Reshaping a nanobody interface against an ANTAR domain protein

The target was an ANTAR domain-containing protein from Cellulomonas pakistanensis: MTTPGPGADDRGDDREMWVLLEAQMERHATVNQAIGCLMARRGCDVDDALLILVEHCLHRHITIHEAATQALAGTV

The starting binder was a nanobody of 113 residues: DVQLQASGGGSVQAGGSLRLSCVASQNIDDFDFMGWYRQVPGSQRERVALISTHIINYAGSVEGRFTISRDNAKNSIYLQMNNLKPEDSAVYYCRALSEGVYWGQGTQVTVSS

Computed backbone of the complex, before any changes:
Amino acid sequence: MTTPGPGADDRGDDREMWVLLEAQMERHATVNQAIGCLMARRGCDVDDALLILVEHCLHRHITIHEAATQALAGTV
Amino acid sequence: DVQLQASGGGSVQAGGSLRLSCVASQNIDDFDFMGWYRQVPGSQRERVALISTHIINYAGSVEGRFTISRDNAKNSIYLQMNNLKPEDSAVYYCRALSEGVYWGQGTQVTVSS
């Protein structure tokens, strides 16, 4: 006897939700990693690191995820 | 190394104005941010205002009363402080952020009731 999961439409919604959640978590993790990297490299706090990323976004016309990727690569 | 010299502090009565200046030893375009912080004895330094090429940011308690500006030709930033209140009394520090964090010496601002 198995414990049933949510209904069938929940299973389809769950798959789509998991895909969206995984994408959001990956973007969140990249930005958080970049913030930590900038804090360590520059000796600054979290607010400073976020502002560096936002300034870079505005300067280069890129997304926060792209700016974070560049920060992790050492170009910010 | 980076040197920052702040000036313009003093004593004024509430409602008065002061203008702080900070001169950097190098081209201020080299910094990601410059700004002003203040500290009351027994507390941590708090951010007052920041300026970069694309961003100006103020603490909520000073917005509408204080104005930060840059003069690249003089390697300087300024803080125009209007409608000063006793709670604005603090030591004000100039700060620059680039490959590291750099602090100037403090300048005392005292606002009397």

The site was mostly helical. Target Leu51, Ile52, Val54 and Leu58 formed a hydrophobic patch among the charged target residues Arg42, Asp45, Asp47, Asp48 and Glu55. The binder covered the patch with Phe33 in CDR1, Leu50, His54 and Ile55 in CDR2, and Leu97 in CDR3.

Every structure and binding effect described here was computed rather than measured. Numbering runs sequentially along each chain, not by an antibody scheme, and residues belong to the binder unless marked as the target's.

The first round swapped Thr53 to Tyr in CDR2 and Val101 to Ala in CDR3, and the predicted effect was weaker binding. Tyrosine, like threonine, only grazed target Glu55, while the shorter alanine gave up valine's packing against target Cys44. Phe33 also shifted from target Glu55 to target Asp48. The starting sequence remained the working design.

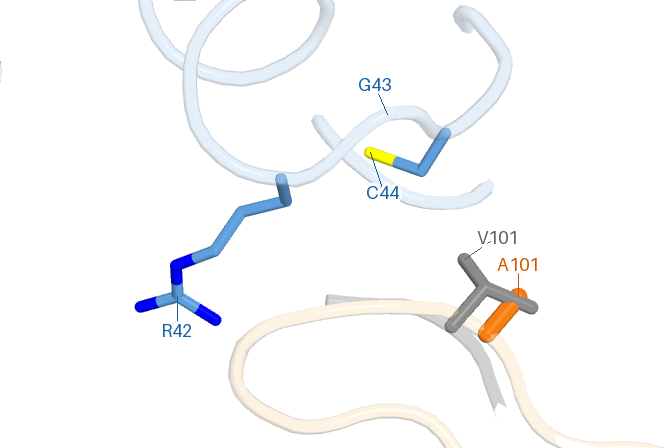
Val101 to Ala near target Arg42 and Cys44, with the old side chain gray, the new one orange and target residues blue. Dashes in these pictures mark polar contacts in a single prediction; the text counts only contacts that most of the models share.

With Ser52 to Gly in CDR2 and Glu99 to Asp in CDR3, the modelled variant was seemingly a stronger binder. Serine's hydrogen bond to target Glu55 disappeared, but Thr53 and Ile55 gained backbone hydrogen bonds to that residue, and Ile55 reached target Leu51. Position 99 stayed peripheral. Glycine may have let the loop settle closer, although neither swap was tested alone. Both were carried forward.

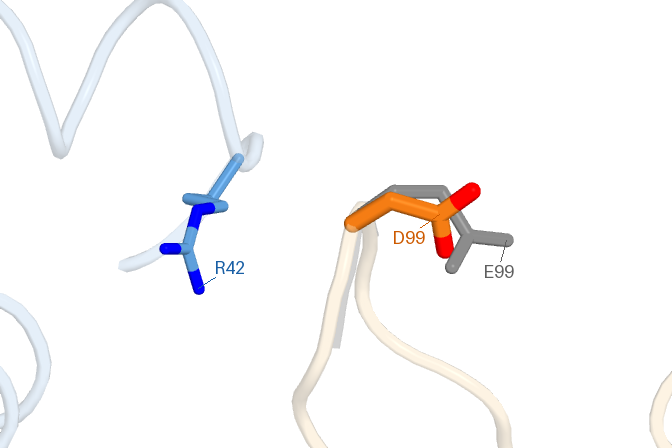
Glu99 to Asp beside target Arg42.

For Ile55 to Asn with Gly100 to Tyr in CDR3, predicted affinity fell sharply relative to the working design. No reliable complex emerged. Ile55 had rested against target Leu51, Val54, Glu55 and Leu58, a largely nonpolar surface that probably suited asparagine poorly.

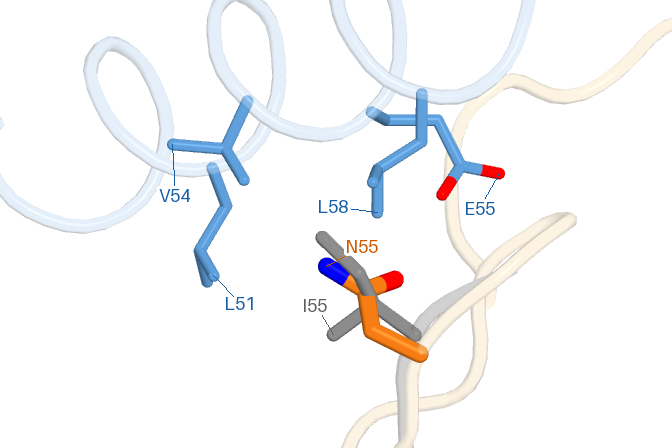
Ile55 to Asn, overlaid on the earlier pose by target Leu51, Val54 and Leu58.

Introducing Ile55 to His and Val101 to Phe brought a steep decline in computed binding. The binder could not be placed with confidence. A polar ring on the hydrophobic patch, or extra bulk beside target Cys44, could have been responsible.

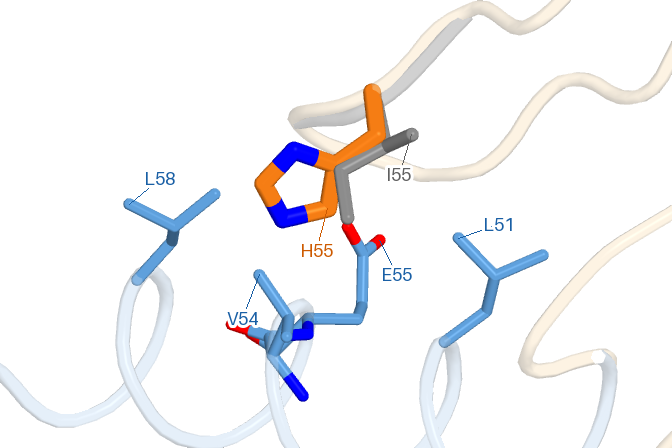
Ile55 to His, overlaid on the earlier pose by target Leu51, Val54 and Leu58.

After Phe33 to His and Leu97 to Val, predicted affinity was higher. Histidine kept the ring packing against target Leu51 and Ile52, let go of target Glu55, and added a hydrogen bond to target Asp48 that phenylalanine could not make. Valine largely withdrew from target Asp48 and Ile52. In the framework, Tyr37 gained a hydrogen bond to target Asp45 and Arg47 a salt bridge to target Asp47, while His54 lost a hydrogen bond to target His59. Both swaps joined the working design.

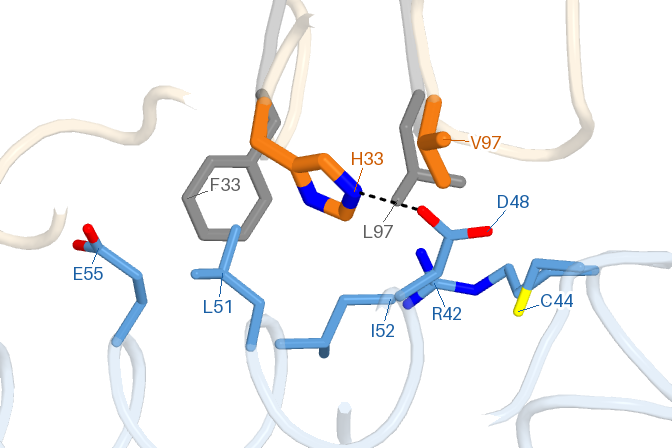
Phe33 to His and Leu97 to Val near target Asp48, Leu51 and Ile52.

The variant carrying Gly52 to Arg and Gly100 to Tyr was predicted to be a much weaker binder. It found no dependable pose. The glycines had lain close to target Leu51 and Glu55 and to target Arg42, respectively, so crowding was a plausible cause.

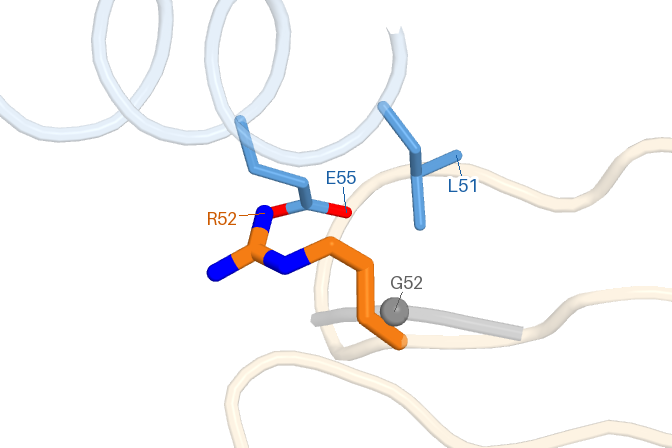
Gly52 to Arg, overlaid on the earlier pose by target Leu51 and Glu55.

The expected effect of His33 to Tyr with His54 to Ser was far weaker binding. Tyrosine preserved the hydrogen bond to target Asp48 but lost target Ile52. Serine bonded to the backbone of target His59 but gave up histidine's packing and side-chain hydrogen bond with target Glu55. The framework contacts of Tyr37 and Arg47 vanished too.

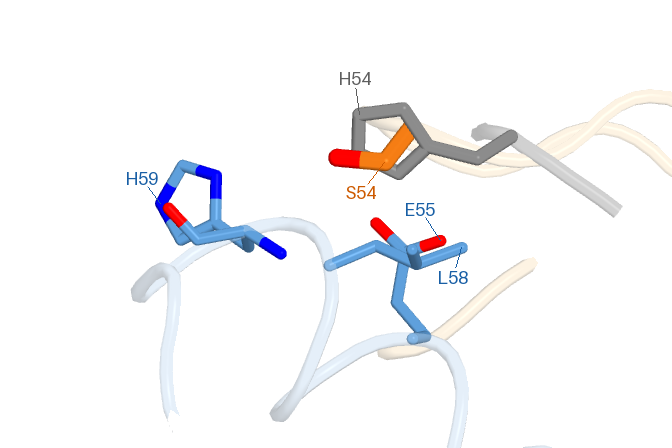
His54 to Ser beside target Glu55, Leu58 and His59.

Modelled with Thr53 to Pro and Gly100 to Arg, the nanobody appeared to bind more strongly. Proline traded a backbone hydrogen bond to target Glu55 for packing, arginine only brushed target Arg42, and His54 lost its packing against target His59. These contacts did not explain the gain, though proline may have stiffened CDR2 and arginine may have complemented the acidic site. Both swaps were kept.

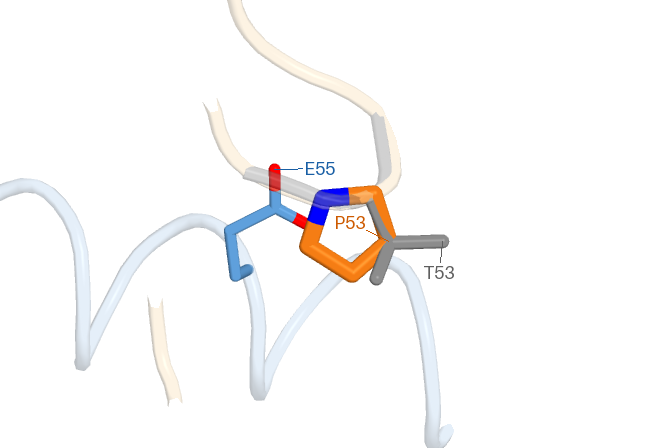
Thr53 to Pro beside target Glu55.

For Gly52 to Asp with Val97 to Ala, computed affinity dropped steeply. No convincing complex formed. Aspartate may have repelled target Glu55, while alanine offered even less surface to target Ile52 than valine had.

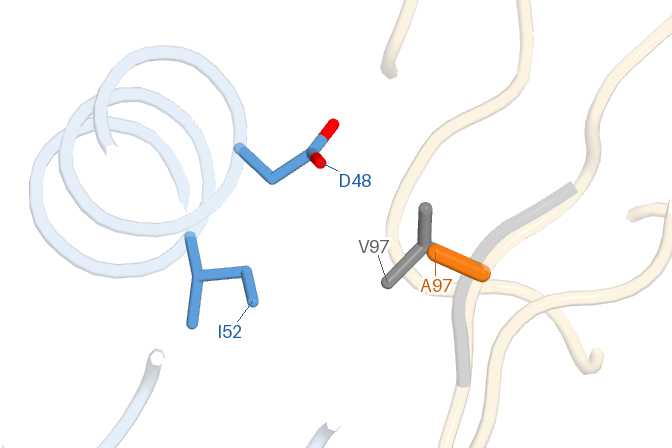
Val97 to Ala, overlaid on the earlier pose by target Asp48 and Ile52.

Swapping Gly52 to Pro and Val97 to Ser produced a large predicted decline in binding. The pose was uncertain. Both original residues had touched the target only lightly, so the cost may have lain in loop shape, which consecutive prolines would restrict.

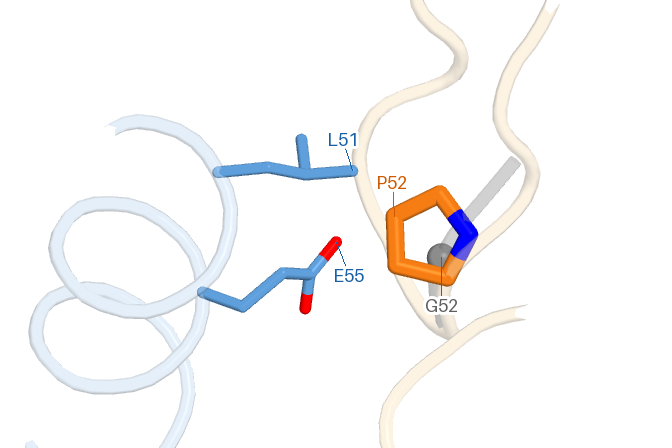
Gly52 to Pro near target Leu51 and Glu55.

With His54 to Glu and Arg100 to Tyr, modelled affinity was much lower. Glutamate kept the backbone bond and packing but lost the side-chain hydrogen bond to target Glu55, setting like charges together. Tyrosine stayed at the fringe of target Arg42, and Asp32 slipped off target Ile52. Both swaps made the binder more negative, probably a liability here.

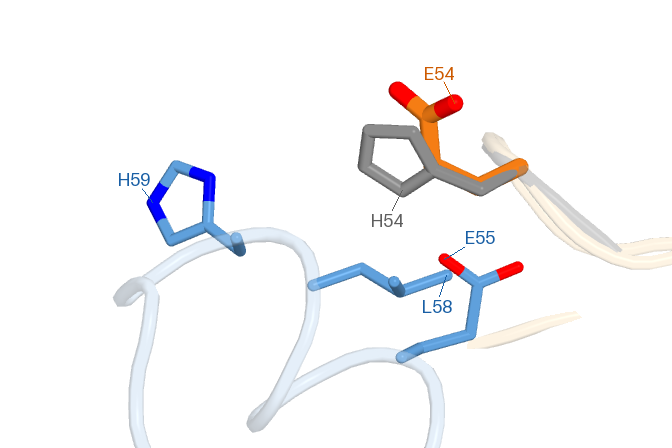
His54 to Glu beside target Glu55, Leu58 and His59.

The variant with Ile55 to Pro and, in CDR3, Ser98 to Thr was a far weaker binder by prediction. Threonine retained the backbone hydrogen bond to target Arg42. Proline, which lacks a backbone NH, held none of isoleucine's contacts steadily, making it the likelier cause.

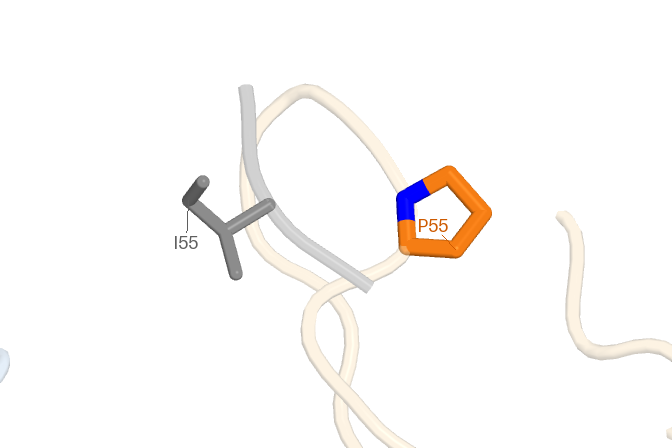
Ile55 to Pro, with the previous binder overlaid on the new pose.

The predicted effect of Arg95 to Gly and Val97 to Ile, both in CDR3, was much weaker binding. No trustworthy pose remained. Arg95 had formed salt bridges with target Asp45 and Asp48, which glycine could not replace.

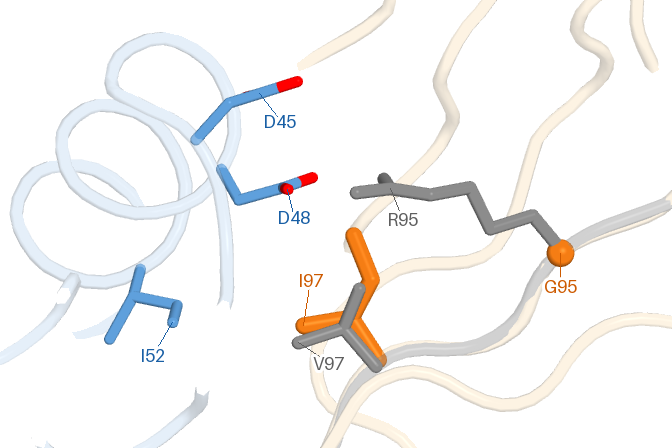
Arg95 to Gly and Val97 to Ile, overlaid on the earlier pose by target Asp45, Asp48 and Ile52.

Modelled with Leu50 to Ile and Gly52 to His, the binder seemed far weaker. Isoleucine, branching nearer the backbone, lost leucine's packing against target Asp47 and scarcely reached target Leu51. His52 packed against target Glu55 while Pro53 ceased to, suggesting a displaced loop. His33 also lost target Ile52, and Tyr37 its bond to target Asp45.

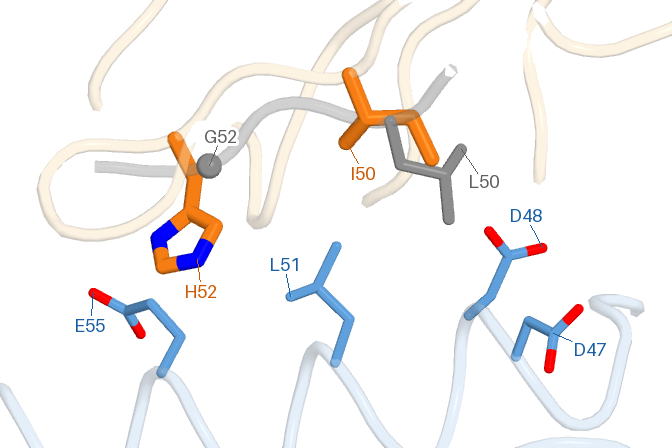
Leu50 to Ile and Gly52 to His near target Asp47, Leu51 and Glu55.

For Gly52 to Ser with Arg95 to Tyr, expected affinity fell greatly. The binder's placement was unresolved. Serine restored the starting residue, while neutral tyrosine could not reproduce the salt bridges to target Asp45 and Asp48.

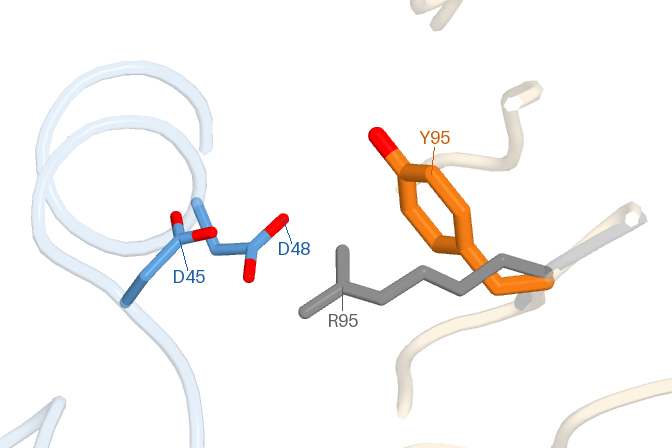
Arg95 to Tyr, overlaid on the earlier pose by target Asp45 and Asp48.

Introducing Asp32 to Trp and His33 to Trp in CDR1 gave a severe decline in predicted binding. No credible pose was found. Asp32's salt bridge to target Arg42 was no longer possible, and two bulky rings may not have fitted against target Asp48 and Ile52.

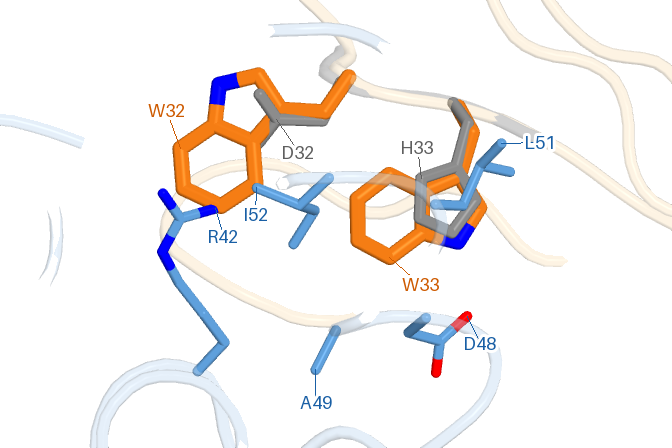
Asp32 to Trp and His33 to Trp, overlaid on the earlier pose by target Arg42, Asp48 and Ile52.

With Gly52 to Ala and Pro53 to Ala, computed affinity was lower. Ala52 gained packing against target Leu51 and Glu55, but positions 53 and 55 loosened from target Glu55 and Leu50 left target Asp47. His54 regained target His59. Even a methyl group may have nudged the loop, although proline's removal could equally have mattered.

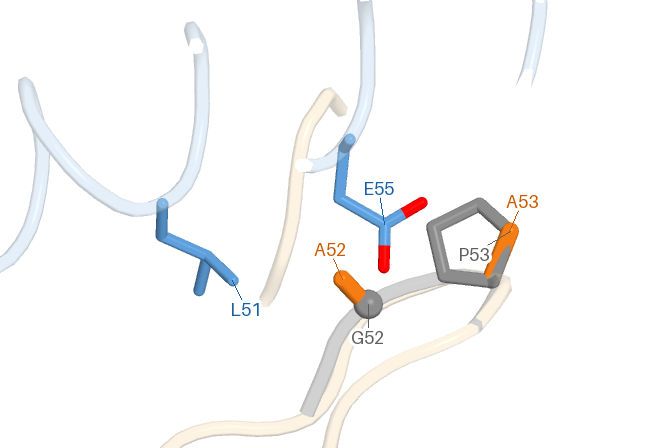
Gly52 to Ala and Pro53 to Ala near target Leu51 and Glu55.

The best design came from the eighth round and was predicted to bind far better than the start. It carried Phe33 to His, Ser52 to Gly, Thr53 to Pro, Leu97 to Val, Glu99 to Asp and Gly100 to Arg: DVQLQASGGGSVQAGGSLRLSCVASQNIDDFDHMGWYRQVPGSQRERVALIGPHIINYAGSVEGRFTISRDNAKNSIYLQMNNLKPEDSAVYYCRAVSDRVYWGQGTQVTVSS

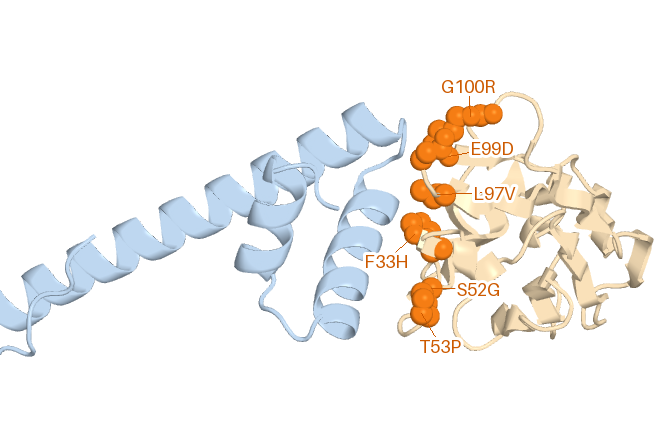
The final complex, with the target pale blue, the binder pale orange and side chains that differ from the start as orange spheres.

The predictions favored a hydrophobic center ringed by matched polar partners. In CDR2, that meant aliphatic Leu50 and Ile55 on the patch, His54 hydrogen bonding to target Glu55, and Gly52 followed by Pro53. Position 33 suited a modest ring able to bond to target Asp48. Arg47, Arg95 and Tyr37 met the target's aspartates, Asp32 and the Ser98 backbone held target Arg42, and Val101 covered target Cys44.

The predictions disfavored any tested side chain at 52, polar residues or proline at 55, acid at 54, larger rings at 32 and 33, and loss of the positive charge at 95. Because swaps always came in pairs, each single-position preference remained an inference.